Our target was a Fis family transcriptional regulator from Comamonadaceae. The site was a mostly helical surface with adjoining loops, mixing nonpolar and charged side chains.

The target's sequence: MGLPRYRIPQPRQKANVDTLRKALQRASRLTEAEIRETMDAVRQCATRMREGVATELQVQTLRSTMLIALEIERLGYVRGMSGHIDAALVAIKSVLDRGNESGEWHPTPLRYYELDAITCMVDLHDHQLRQLSAAELHTASKRVIAHMQSQGGGELLHVAPSDLGLEVSA

The starting design, a 67-residue minibinder: SRFEEILRRLGGPGAAEIIAALILAASFPDAFEESDEDSEEEAELFGLSSGEFVEQAREFLRYLREQ

Backbone model:
């Protein structure tokens, strides 16, 4: 049946069952499948950068990943990565600036230090995710989402879903 | 793809924030659904329910894995 493509969100009155389920989720570490859902996508972006053919979307995905890693570092759940995160963000900014010099995105070859910083950070983020409990990641996710809403929320509030290419319920 | 179109329309700076939200919504949908107390209000702002946004986020990660 092709009736509405989008569903109304589940009622929040399921909070007691959802609260127990969330507590049980938070007591466990992320599964290999959960980590792979994210990291396979991130590693593919890094692969295209290494090959010198990344799209701007792929580069921005890596930037977003580094910003998530930064927030996890700020919460203190997995420490010692701030220098690596900073180096990766500097590298990504350099790549974005260079690829956009003409006013239109054109991929460019990575400098060795850019490649090293980005590759290192992707591996460290994978490690970072493997060190977190589900509870720690749940907390970090809420902060990242709240931060994104506070910083970019006004922009998002004025952009129609069709302008973002998101599917909208009929 | 529609995701590359999103990036072009937003112009880079806004794209990173939206992509971060997509990554987290796909990876940790319960956290996304609880970012506000009213997911219907979020759906109105995006034209989608929280569940619909999570579905789009999963499609985004799948697209990236395949590129």
């Amino acid at each position: 049946m092709g009736l509405p493509r989008y569903r109304i969100p589940q009622p929040r009155q399921k909070a007691n069952v959802d609260t127990l389920r969330k507590a049980l989720q938070r007591a466990s570490r992320l599964t290999e499948a959960e980590i792979r859902e994210t990291m396979d996508a991130v590693r593919q972006c890094a692969t295209r950068m290494r090959e010198g053919v990344a799209t701007e979307l792929q580069v921005q995905t890596l930037r977003s990943t580094m910003l998530i890693a930064l927030e996890i570092e700020r919460l203190g759940y997995v420490r010692g990565m701030s220098g690596h995160i900073d180096a990766a963000l500097v590298a990504i900014k350099s790549v974005l600036d260079r690829g956009n010099e003409s006013g239109e995105w054109h991929p460019t070859p990575l400098r060795y230090y850019e490649l090293d910083a980005i590759t290192c950070m992707v591996d460290l983020h994978d490690h970072q995710l493997r060190q977190l409990s589900a509870a720690e990641l749940h907390t970090a996710s809420k902060r990242v989402i709240a931060h994104m809403q506070s910083q970019g929320g006004g922009e998002l509030l004025h952009v129609a879903p069709s302008d973002l290419g998101l599917e909208v319920s009929a | 793809s529609r995701f590359e179109e999103i990036l072009r329309r937003l112009g880079g700076p806004g794209a990173a924030e939206i992509i971060a939200a997509l990554i987290l919504a796909a990876s940790f949908p319960d956290a996304f659904e609880e970012s506000d107390e009213d997911s219907e209000e979020e759906a109105e702002l995006f034209g989608l329910s929280s569940g619909e946004f999570v579905e789009q986020a999963r499609e985004f990660l799948r697209y990236l894995r395949e590129q």

Every structure and binding effect here was computed rather than measured. Each variant was made by editing the best binder design so far.

We began with E17A and S39D. The binder's Glu17 lay against target Met148, and its Ser39 grazed target Arg12. With these edits, the complex was predicted to form about as readily, so neither was kept. Ala17 only brushed the target, while Asp39 gained a salt bridge to target Arg26 and a hydrogen bond to His138. Gains and losses may have cancelled.

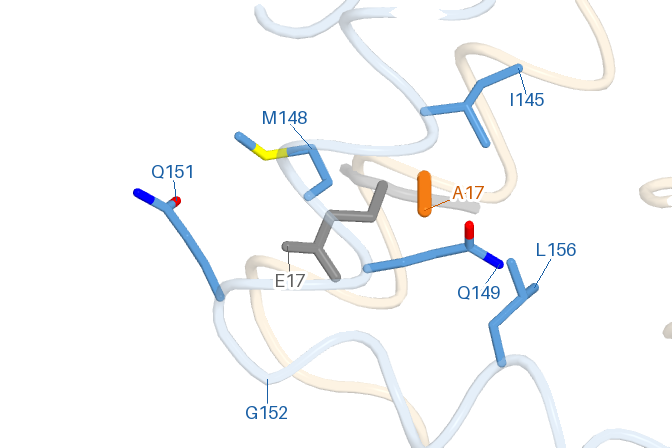
E17A near target Ile145, Met148, Gln149 and Leu156, with the old side chain gray, the new one orange and the target blue. The close-ups each come from a single predicted structure, whose polar contacts are dashed; only those that persist from model to model count as bonds in the text.

Next came L7G and R9T, in the first helix. Leu7 touched target Glu56 and Leu57, and Arg9 formed a salt bridge with target Asp163. Following these edits, the target was expected to be bound worse than by the starting design. No reliable placement emerged. Glycine may have loosened the helix, or the lost charge pair may have mattered.

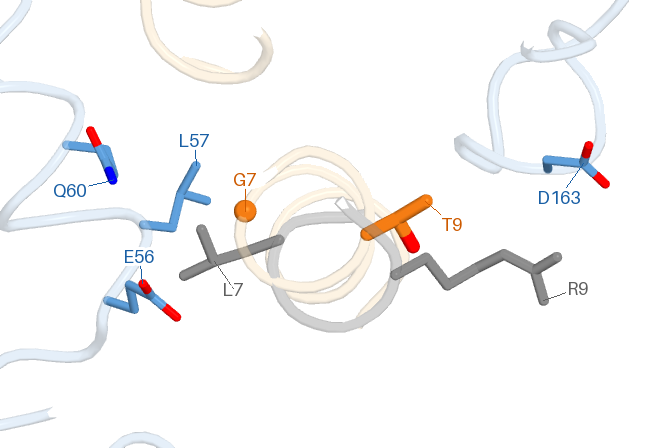
R9T and L7G with target Glu56, Leu57, Gln60 and Asp163.

D30H changed a third-helix aspartate that skimmed target Gln25. It did not appreciably alter predicted binding and was set aside. His30 settled against that glutamine, but the binder shifted and its Ile23 left target Ile68, suggesting an even trade.

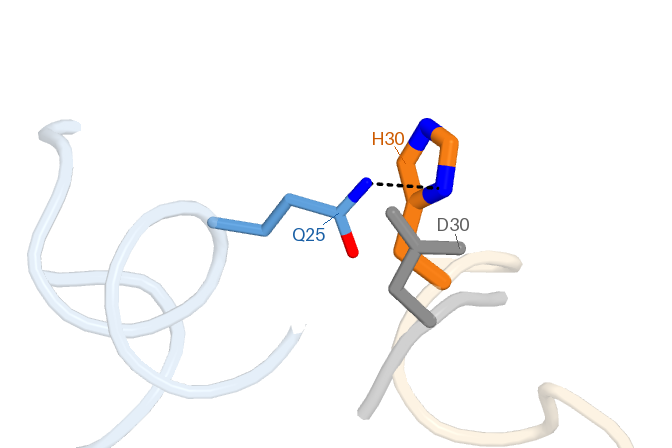
D30H beside target Gln25, with the old binder laid onto the new pose.

L64N replaced a fifth-helix leucine nestled among target Ala41, Cys45, Leu57 and Thr61. With asparagine there, the complex was predicted to form less readily, and its geometry was uncertain. An amide needs hydrogen-bond partners, which this largely nonpolar patch probably supplied poorly.

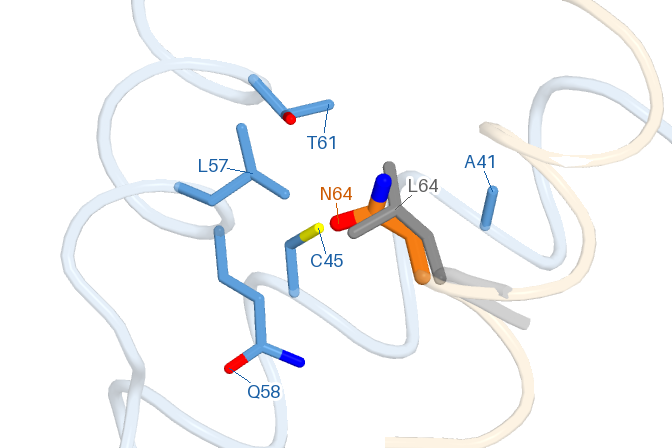
L64N among target Ala41, Cys45, Leu57, Gln58 and Thr61.

Another variant changed the same leucine by L64H and added E37M, at a position without lasting target contact. Modelled binding was far worse than at the start, with no dependable arrangement. Histidine's polar ring plausibly suited the patch badly too, though E37M may have contributed.

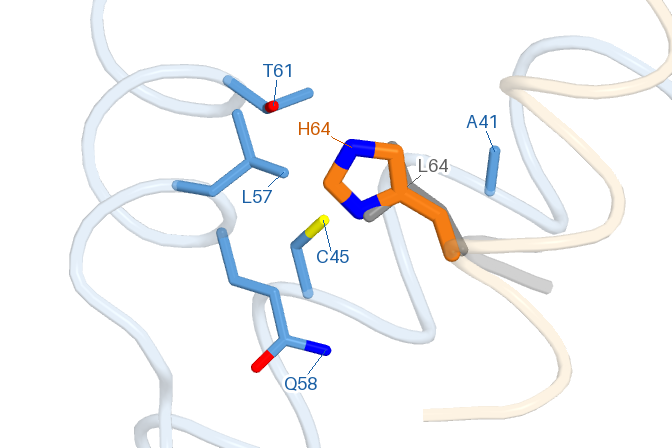
L64H among target Ala41, Cys45, Leu57, Gln58 and Thr61.

One helical turn away, L61S altered a leucine resting on target Glu37 and Ala41. This edit reduced predicted binding and left the binder's position unresolved. A small, polar serine probably could not cover the surface that leucine had.

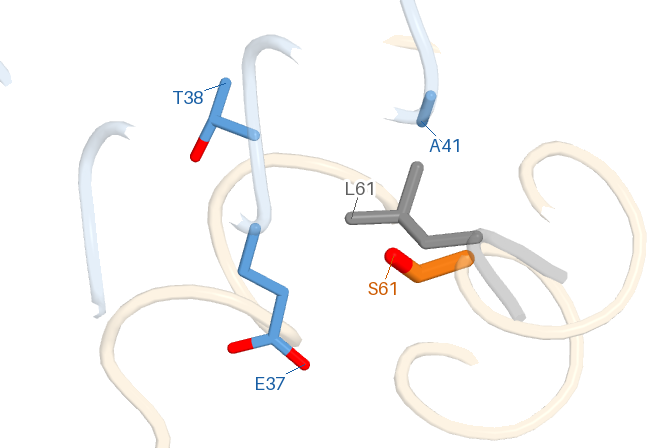
L61S near target Glu37, Thr38 and Ala41.

F32Y added a hydroxyl to a third-helix ring that leaned on target Ile145. The complex was expected to form about as readily, and the edit was not retained. Tyr32 had no persistent contact, but as the binder shifted, its Ala21 reached that isoleucine, perhaps compensating.

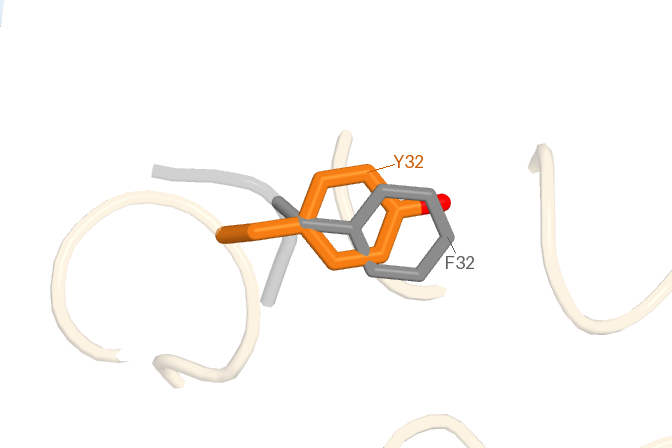
F32Y, with the old binder laid onto the new pose.

E4L and E52M came together. Glu4 lay against target Leu57, and Glu52 hydrogen-bonded to target Ser169. Following these edits, the target was predicted to be bound worse, and no trustworthy structure resulted. Losing the hydrogen bond, or exposing greasy side chains to water, could have been responsible.

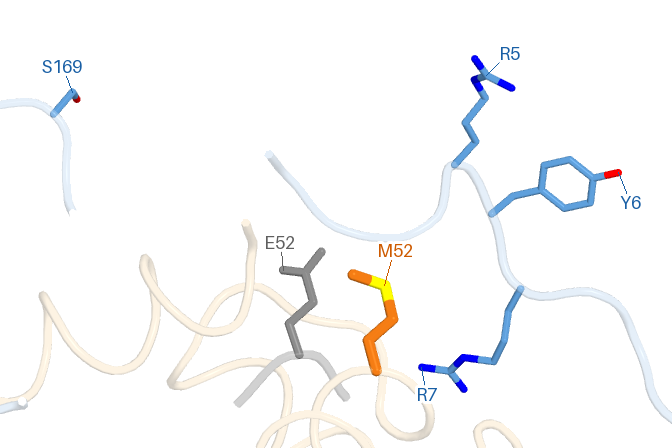
E52M near target Arg5, Tyr6, Arg7 and Ser169.

L61A returned to the leucine on target Glu37 and Ala41. It reduced computed binding, again without a clear placement. Alanine is nonpolar and favors helices, so the problem it shared with serine was probably lost bulk.

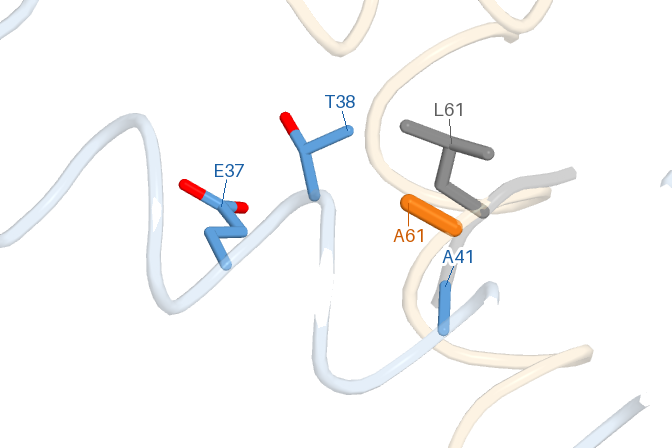
L61A near target Glu37, Thr38 and Ala41.

D38A and F53D changed residues in the fourth and fifth helices, neither in regular contact with the target. The complex was predicted to form far less readily and could not be modelled reliably. Contacts did not explain this. Perhaps Phe53 supported the binder's own core, where a charge would be costly.

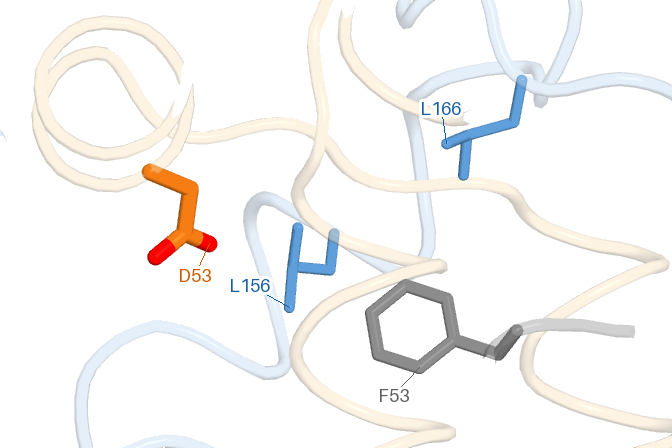
F53D near target Leu156 and Leu166, with the variant laid onto the earlier design's pose.

I18F enlarged a second-helix residue that touched target Leu156. Following this edit, the target was predicted to be bound far better, making this the best design so far. Yet Phe18 held no consistent target contact, so the interface offered no explanation. The ring may have improved packing within the binder.

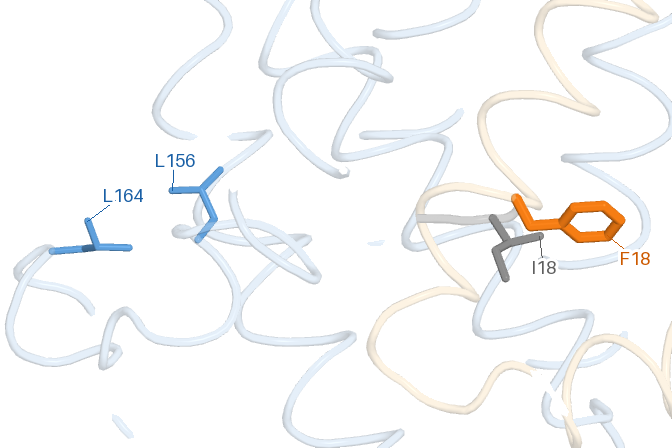
I18F near target Leu156 and Leu164.

On that background came L7A and F28S. Leu7 now touched target Glu56, Leu57 and Gln60, while Phe28, in a loop, lay against target Leu30 and Leu137. The pair boosted predicted binding and was carried forward. Both smaller residues merely grazed the target. The binder shifted, bringing its Glu17, Ala20 and Leu24 against target Leu156, Ile145 and His138, respectively. Trimming bulk may have let the second helix seat better, though neither edit was tested alone.

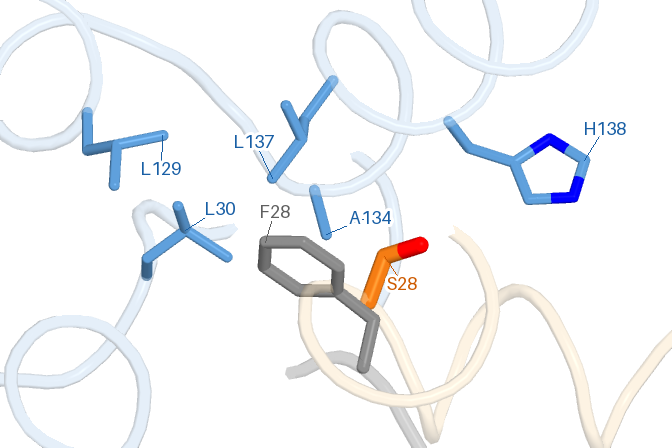
F28S near target Leu30, Ala134, Leu137 and His138.

E17D and S27Q both fell in that helix. Glu17 now hydrogen-bonded to target Gln149 and touched Leu156, while Ser27 skimmed target Leu30, Thr38 and Leu137. The complex was expected to form about as readily as with the best design so far, which stayed. Gln27 gained a hydrogen bond to target Thr38, while the shorter Asp17 lay on target Met148 and Leu156 without one, a likely trade-off.

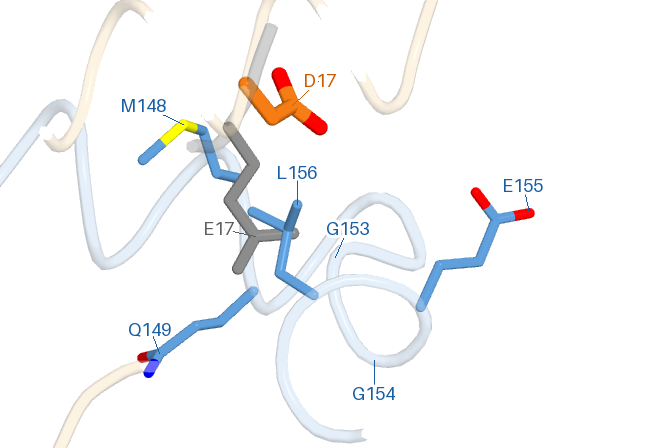
E17D near target Met148, Gln149 and Leu156.

Then came A16D and I19L. Ala16 touched target Met148, and Ile19 rested on target Leu57, Gln60 and Thr61. The target was predicted to be bound about as well as before, and neither edit was kept. Asp16 formed a salt bridge with target Arg63, while Leu19 lost target Thr61. The cost of stripping water from the charges may have offset their attraction.

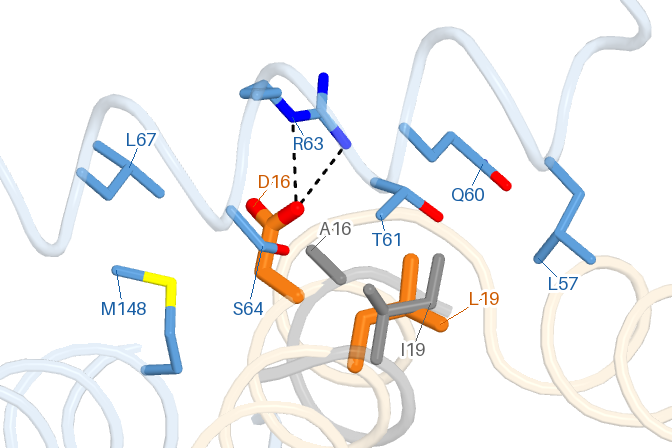
I19L and A16D with target Leu57, Gln60, Thr61, Arg63 and Met148.

A20G and F46N changed an alanine against target Ile145 and Met148, and a fourth-helix phenylalanine against target Leu156, Val159 and Leu164. Together they sharply reduced predicted binding, leaving no credible placement. Glycine could have destabilized the second helix, and asparagine probably made a poor substitute for a ring on that greasy surface.

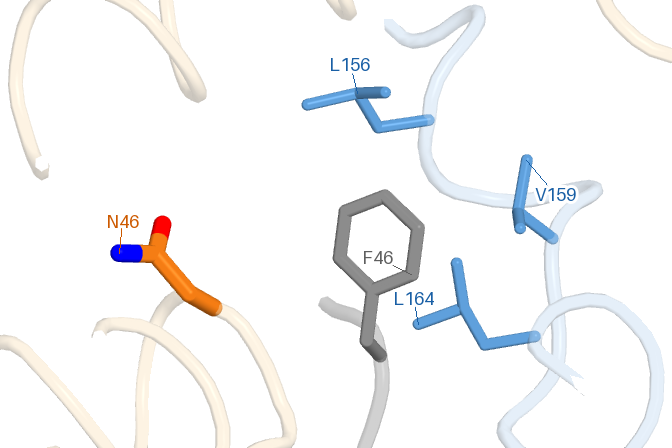
F46N near target Leu156, Val159 and Leu164, with the variant laid onto the earlier design's pose.

E17A reappeared with L24R. Glu17 contacted target Gln149 and Leu156, and Leu24 lay along target His138, Ser141, Lys142 and Ile145. With these edits, the complex was predicted to form more readily, and both were kept. Ala17 tucked against target Ile145 and Leu156. Arg24 retained much of leucine's packing and hydrogen-bonded to the backbone of target His138, despite the like charge of target Arg26 nearby. Its long stem and polar tip may have suited that surface, but the credit belonged to the pair.

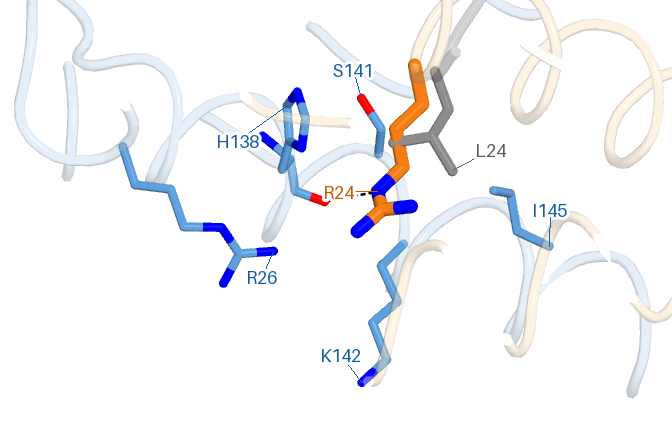
L24R with target Arg26, His138, Ser141, Lys142 and Ile145.

That variant, carrying L7A, E17A, I18F, L24R and F28S, was the best overall, with a confidently modelled interface and far better predicted binding than the start.

Its sequence: SRFEEIARRLGGPGAAAFIAALIRAASSPDAFEESDEDSEEEAELFGLSSGEFVEQAREFLRYLREQ

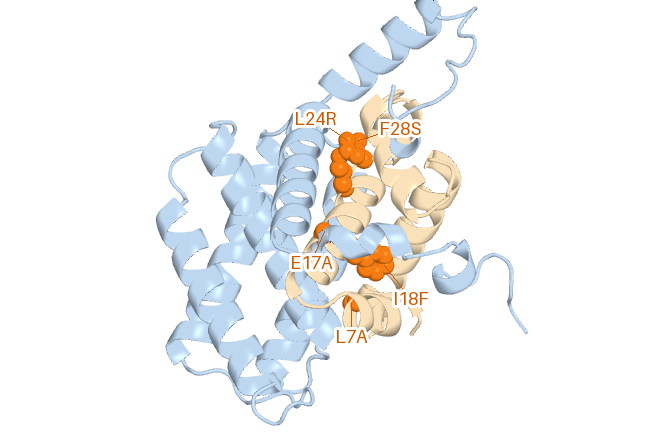
The whole final complex, with the target pale blue, the binder pale orange and side chains differing from the start as orange spheres.

So what did this target want? The predictions favored substantial nonpolar side chains at binder positions 61 and 64, around target Ala41, and phenylalanine at 18, the clearest single gain. Binder Ile19 against target Leu57, Phe46 against target Leu156 and Val159, and Arg9 paired with target Asp163 also carried the modelled interface, though none was tested alone. Small residues at binder positions 7 and 28 were favored together, as was alanine at 17 with arginine at 24. New salt bridges did not guarantee a gain. The predictions argued against small or polar replacements for the fifth-helix leucines and, more tentatively, against glycine in the helices or polar replacements for the binder's Phe46 and Phe53.